# Fitting a helical minibinder to a Pseudomonas antitoxin

How do you cover a greasy patch of protein when it is ringed by charges? The target here, the antitoxin subunit of a Pseudomonas toxin-antitoxin system, presents leucine, isoleucine and aromatic side chains bordered by glutamate, lysine and arginine. A binder has to bury the former while accommodating the latter. All structures and binding effects described here are computed, and none is measured.

Target sequence: MSAKKKIEPTDGAHTKVDRVGTAKSRNAEAALALLKNNQPAVALTDTPRATHMVAILLHGDVSDDRMEIYRAVRNGFPLQSVIDMIEHSDVYKRYGVLSRIVGASDRTLARRLKSPEEVLTSEQSTRALYYAEVLEKATDVLGSRELAEQWMVKPARGLDGEMPIDLISNSVGYELVTDFLTRIEYGVY

Starting binder: MEEEIEELRKIVHIMMKILIPYIKSQKESLSEEEREILYEIFFFLMDLWFDLDDILKEIKKEKQ

A model of the two together, with the target as the first chain:
């Protein structure tokens, strides 16, 4: 009968797990501290909604009601809300997403920026919502905002070589991009 | 033939599903270079998955 079924793994593997395990240990320790500390979690609760792109557009909690989102788009977002949303993404700033949403030349956009409290049209607000929702879905599916933003500007074979950021300014492109992410998430067919 | 391509596509999807939570859990442990390599691997897997999916769609249309 072979008795060597549990020859010790190399001590180096356990030590290497300790470096990675130290990261795991720190994550577990941080999680326990959050659970034990009664009020740093309160501060975190006050902050997280500000980073959700759709919440920035709505000035509130996204999870409540899809009819609320519909009404907000119908009424139009203030231009300031769209500016605020874009300021949360270096890629959206760099790739001119504001002008794509407004559908205007740089000169016309500069004029609109003098009155950022004015609301956008329903069509412009829909485009703003598309950009916000795609980045949030990509962040969720791809695991990080950094990877999601890199993906937004990477030509994708699943999109016929187009970059996602170039497609999402209309409903057909929005559907193509969200379907892409859903297929990656679930691995359908 | 169809079954082998479907198995490959499932394997590629599994690789992506393993890589995502690994990157998330190791965010601070990975060097910038290591993260970039993993991102490039992930993008390669995404492209491969869609190529395999296209092949499967062509095969399934022919069986109709």

The binder has two helices and 64 residues, so any higher residue number belongs to the target. Lower numbers belong to the binder unless stated otherwise. Each mutant is built on the running best and compared with it.

Mutant 1. Met16Val, Asp47Gln and Phe50Tyr alter three contacts: Met16 rests on Ile184, Asp47 hydrogen-bonds to the Arg157 backbone, and Phe50 lies against Gly158, Phe180, Arg183 and Ile184. The modelled interface deteriorates sharply, leaving no reliable binding geometry. Removing an acid beside arginine or burying a hydroxyl could be costly, but the mutations cannot be judged separately.

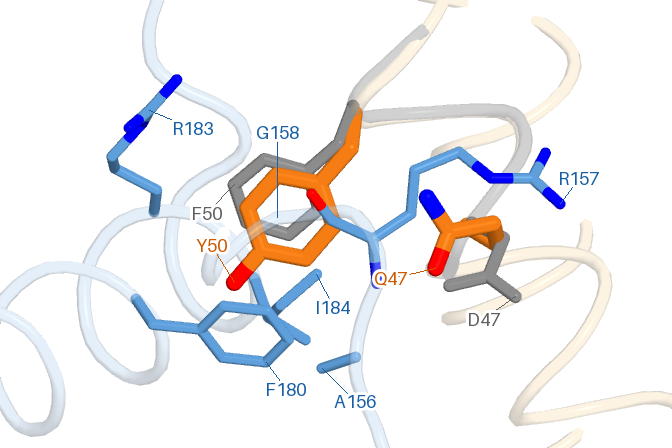
Phe50Tyr and Asp47Gln near Arg157, Phe180 and Ile184, with old side chains gray, new ones orange and target residues blue. Each close-up shows one of several predicted models, with close polar atoms joined by dashes; the discussion ignores those that don't recur across predictions.

Mutant 2. Asp47Asn and Phe50Met revisit the Arg157 partner and the ring beside Phe180, both on the second helix. The modelled interface deteriorates. Asn47 touches Arg157 without the backbone hydrogen bond, Met50 reaches only Gly158 and Phe180, and Arg9 and Met16 lose their packing. Both mutants so far remove Asp47, suggesting that its charge matters.

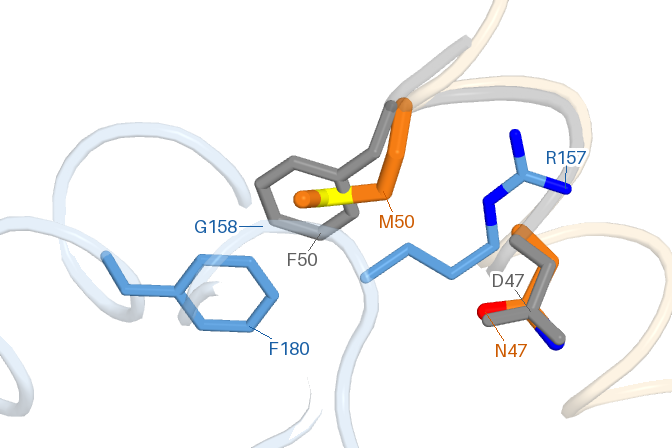
Phe50Met and Asp47Asn beside Arg157, Gly158 and Phe180.

Mutant 3. Ile20Leu reshapes a first-helix contact with Leu142, while Asp53Glu lengthens the acid paired with Arg183. The modelled interface improves, making this the running best. Both contacts survive as the binder shifts, Trp49 gains Ile184, and Arg9 replaces Lys57 as the positive charge near Arg183. Similar chemistry with a different reach may allow a better fit.

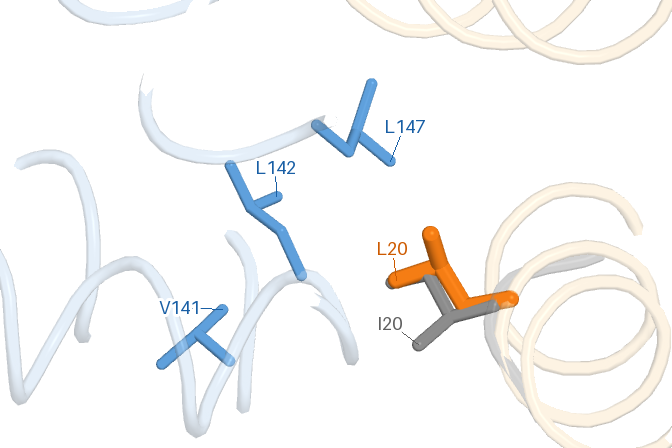
Ile20Leu beside Val141, Leu142 and Leu147.

Mutant 4. Pro21Ala replaces a first-helix proline with no steady target contact, and Trp49Phe shrinks a ring touching Arg183, Ile184, Gly187 and Val188. Again the modelled interface improves, and both mutations are kept. Ala21 meets the target's Leu34, Phe49 retains Ile184 and Gly187, and His13 gains Tyr186. Alanine may steady the helix, since proline lacks a backbone NH, or the smaller ring may sit more easily.

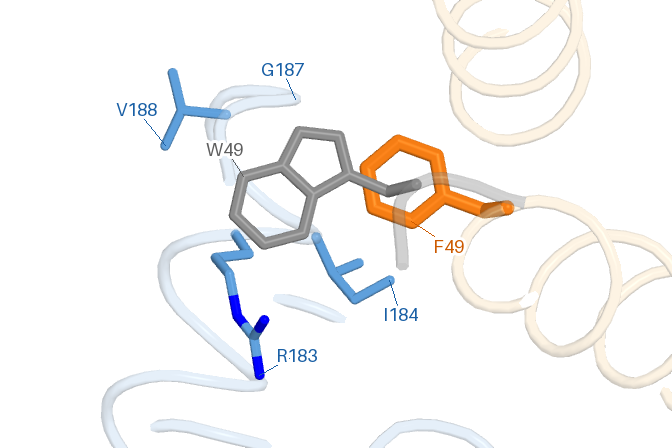
Trp49Phe among Arg183, Ile184, Gly187 and Val188.

Mutant 5. Ser25Ala, Lys27Gln and Lys60Arg change residues without lasting target contacts. The modelled interface is about as good as before, so the running best stands. The new side chains only graze the target's Leu44, Ser144 and Tyr189, respectively, probably too lightly to matter.

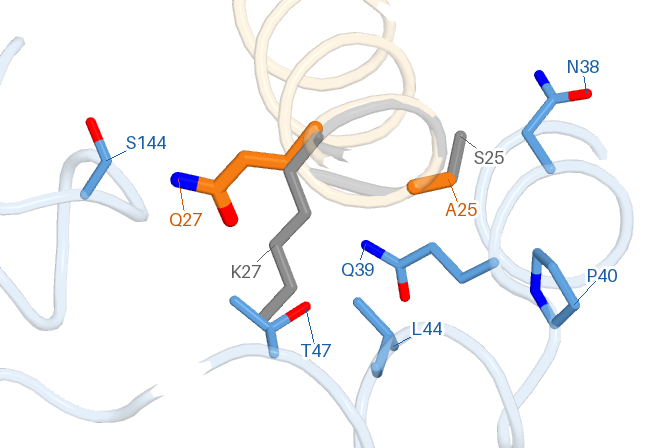
Ser25Ala and Lys27Gln with nearby target residues, including Leu44 and Ser144.

Mutant 6. Met1Ser, at the binder's tip, accompanies Ser25Ala; neither original residue holds the target. Little changes in the modelled interface, and neither mutation is kept. The replacements also lack steady contacts, which likely explains the tie.

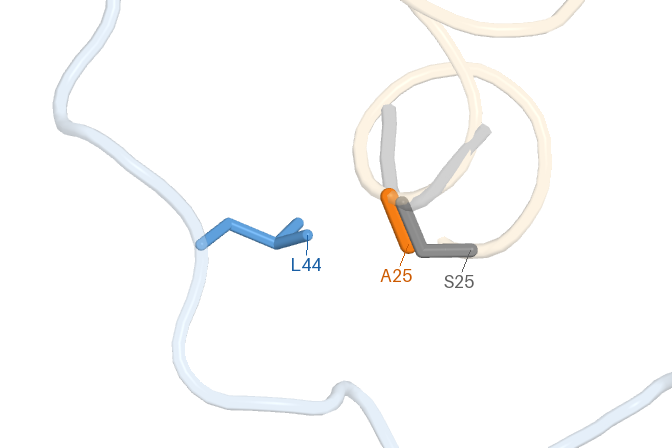
Ser25Ala near the target's Leu44.

Mutant 7. Glu6Met and Ser29Met put greasy side chains at two first-helix positions that do not engage the target. The modelled interface holds level, as does the running best. Neither methionine finds a partner, so presumably little extra surface is buried.

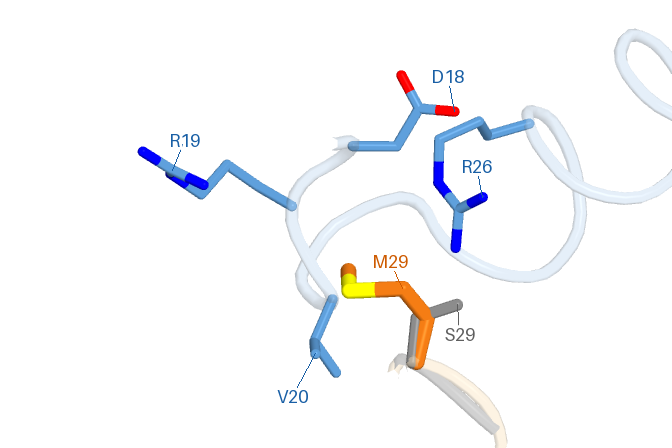
Ser29Met near the target's Asp18, Arg19, Val20 and Arg26.

Mutant 8. Lys27Glu, Glu36Gln and Phe50Gly come together. Lys27 has no steady partner, Glu36 hydrogen-bonds to Gln150 but sits near the like-charged Glu146, and Phe50 spans Arg157, Gly158, Phe180, Arg183 and Ile184. The modelled interface improves, and all three join the running best. Glu27 stays unengaged, Gln36 keeps its hydrogen bond without the repulsion, and Gly50 merely brushes Gly158. The binder resettles, giving Asp47 a salt bridge and a backbone hydrogen bond with Arg157. Charge relief or room freed by the ring could be responsible.

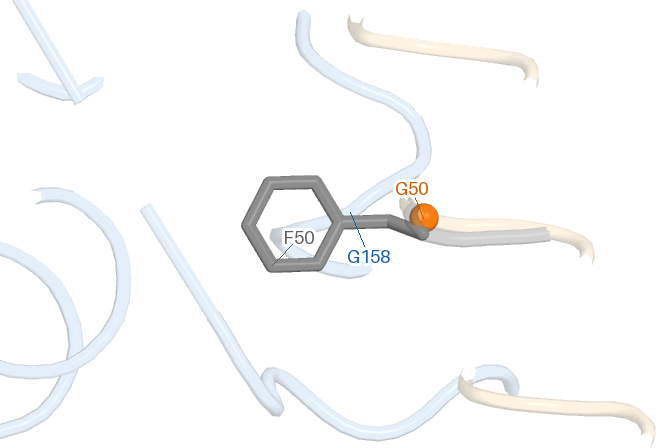
Phe50Gly beside Gly158.

Mutant 9. Phe43Val trims a ring nestled against Leu147, Gln150, Trp151 and Lys154, while Glu53Phe removes the salt bridge to Arg183. The modelled interface deteriorates badly and the running best stays. No dependable complex emerges, plausibly because a hydrophobic anchor and a charge pair disappear together.

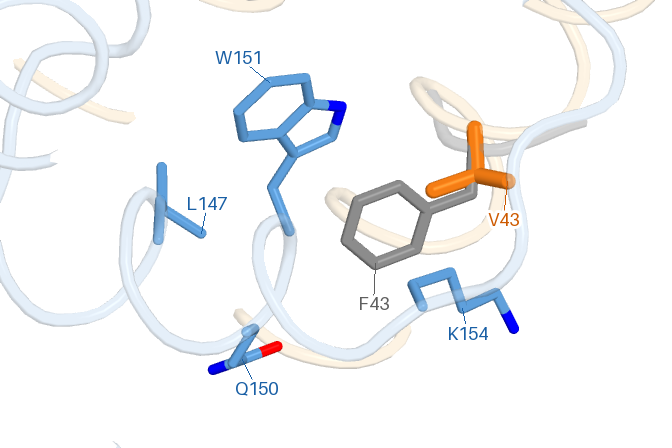
Phe43Val facing Leu147, Gln150, Trp151 and Lys154.

Mutant 10. Glu40Leu and Leu48Val replace second-helix residues that just skim Lys154 and Arg157, respectively. With the modelled interface essentially unchanged, neither is adopted. Both new side chains lack steady contacts, though Gln36 gains a hydrogen bond to Glu146. The lost contacts were probably marginal.

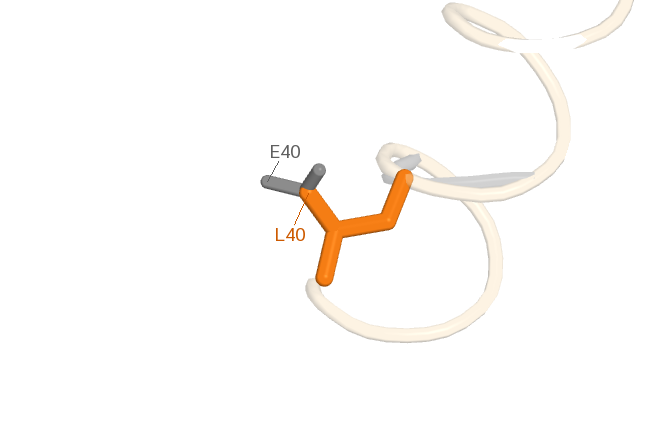
Glu40Leu, with no target residue close enough to draw.

Mutant 11. Met46Lys puts a charge where methionine lies on Trp151 and Phe180, and Glu53Phe again removes the acid facing Arg183. The modelled interface deteriorates severely, with no convincing placement of the binder. Burying lysine is usually expensive, but Glu53Phe, shared with mutant 9, might explain both setbacks.

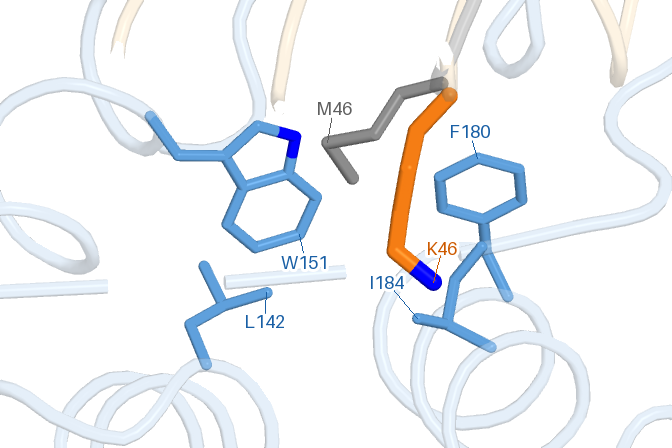
Met46Lys among Leu142, Trp151, Phe180 and Ile184.

Mutant 12. Met16Ile changes a contact with Ile184, and Lys57Trp replaces a residue with no steady partner. The modelled interface neither gains nor loses, and the pair is dropped. Ile16 still packs against Ile184, while Trp57 finds nothing. Position 16 seems to accept branching, so that alone is unlikely to explain mutant 1.

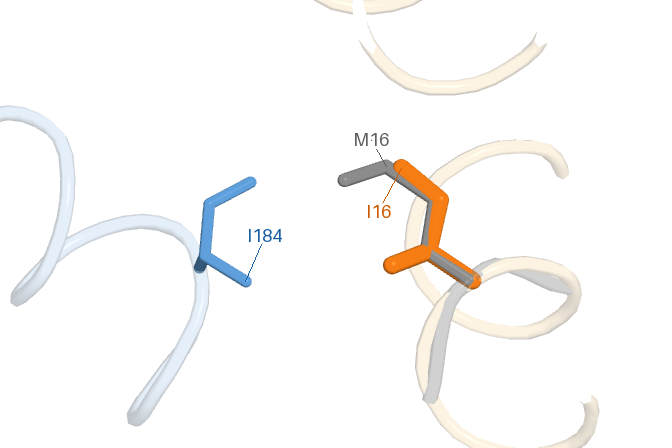
Met16Ile against Ile184.

Mutant 13. Arg9Trp swaps a side chain resting on Tyr189, and Leu48Glu one that grazes Arg157. The modelled interface comes out about even, leaving the running best in place. Trp9 spreads over Gly187, Val188 and Tyr189, and Glu48 forms a salt bridge with Arg157. The contacts do not explain why these additions bring no gain.

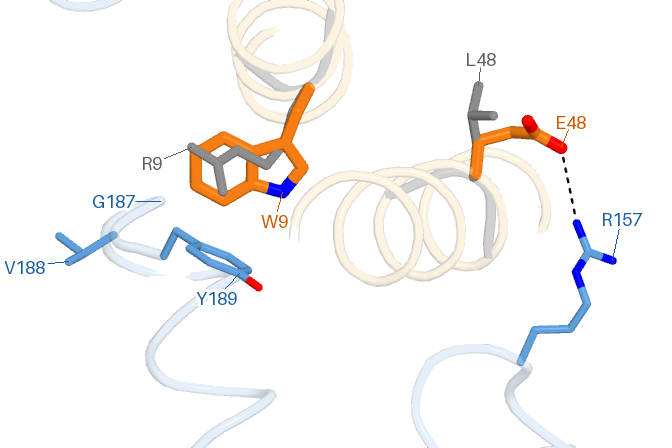
Arg9Trp and Leu48Glu with Arg157, Gly187, Val188 and Tyr189.

Mutant 14. Asp51Tyr removes a salt bridge to Arg157, and Glu62Leu changes a residue outside the interface. There is no appreciable change in the modelled interface, and neither is kept. Tyr51 leans on Arg157, and Asp47 loses its salt bridge there while Asp54 gains one. Neighbouring acids can apparently cover for each other.

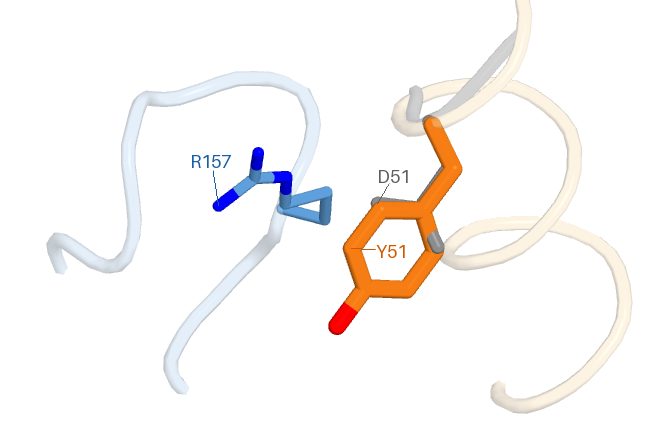
Asp51Tyr beside Arg157.

Mutant 15. Phe49Lys replaces a ring that now covers Phe180, Arg183 and Ile184, and Glu53Lys reverses the charge facing Arg183. The modelled interface deteriorates steeply, and both are discarded. Lys49 moves to Gly187 and Tyr189, Lys53 also meets Tyr189, and His13 and Met16 lose Ile184. Arg183 probably repels the lysines, which also suit the greasy patch poorly.

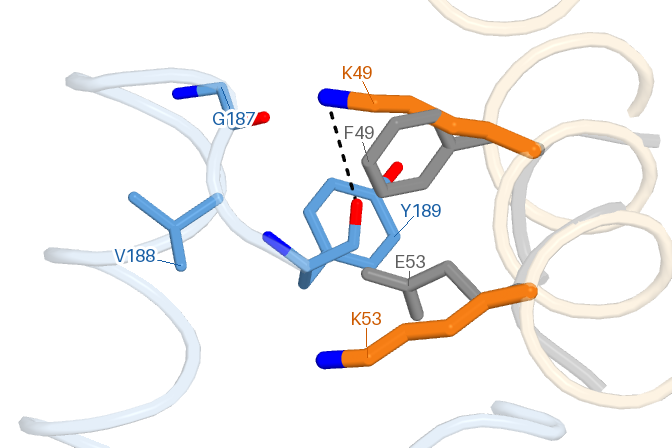
Phe49Lys and Glu53Lys near Gly187, Val188 and Tyr189.

Mutant 16. Phe43Ser removes the ring on Leu147, Gln150, Trp151 and Lys154, while Phe49Tyr adds a hydroxyl to the one on Phe180, Arg183 and Ile184. A large deterioration of the modelled interface follows. Ser43 keeps only Lys154, Tyr49 makes glancing contacts, and Arg35 and Tyr39 lose their polar links to Glu146. Glu53 is retained this time, suggesting that at least one phenylalanine matters in its own right.

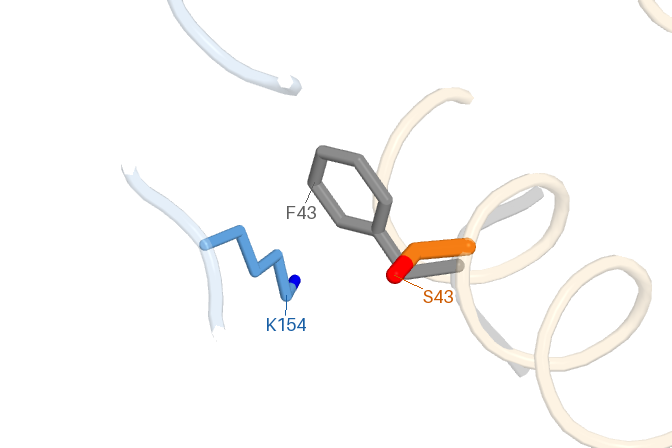
Phe43Ser beside Lys154.

The best design overall is mutant 8, carrying Ile20Leu, Pro21Ala, Lys27Glu, Glu36Gln, Trp49Phe, Phe50Gly and Asp53Glu. Its modelled interface is confidently placed and far better than the starting one.

Final binder: MEEEIEELRKIVHIMMKILLAYIKSQEESLSEEERQILYEIFFFLMDLFGDLEDILKEIKKEKQ

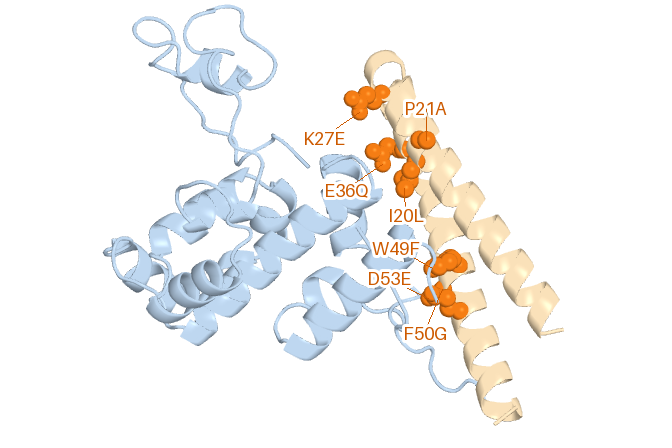
The final complex, with the target pale blue, the binder pale orange and the mutated side chains as orange spheres.

The predictions favor a hydrophobic centre: Leu20 and Phe42 on Leu142, Phe43 and Met46 on Trp151, Phe49 on Phe180 and Ile184, and methionine or isoleucine at 16. Position 50 needs no ring in the final setting. Around this centre, they favor an acid at 53 for Arg183, acids around 47 and 51 for Arg157, and neutral Gln36 near Glu146. Arg35 and Tyr39 also engage Glu146, and His13 and Lys17 hydrogen-bond to the target's backbone, though these four are never varied.

With the caveat that every mutation comes in company, the predictions argue against shrinking Phe43, putting lysine at 46 or 49, or giving up the acid facing Arg183. Greasy side chains added away from the interface bring no expected benefit.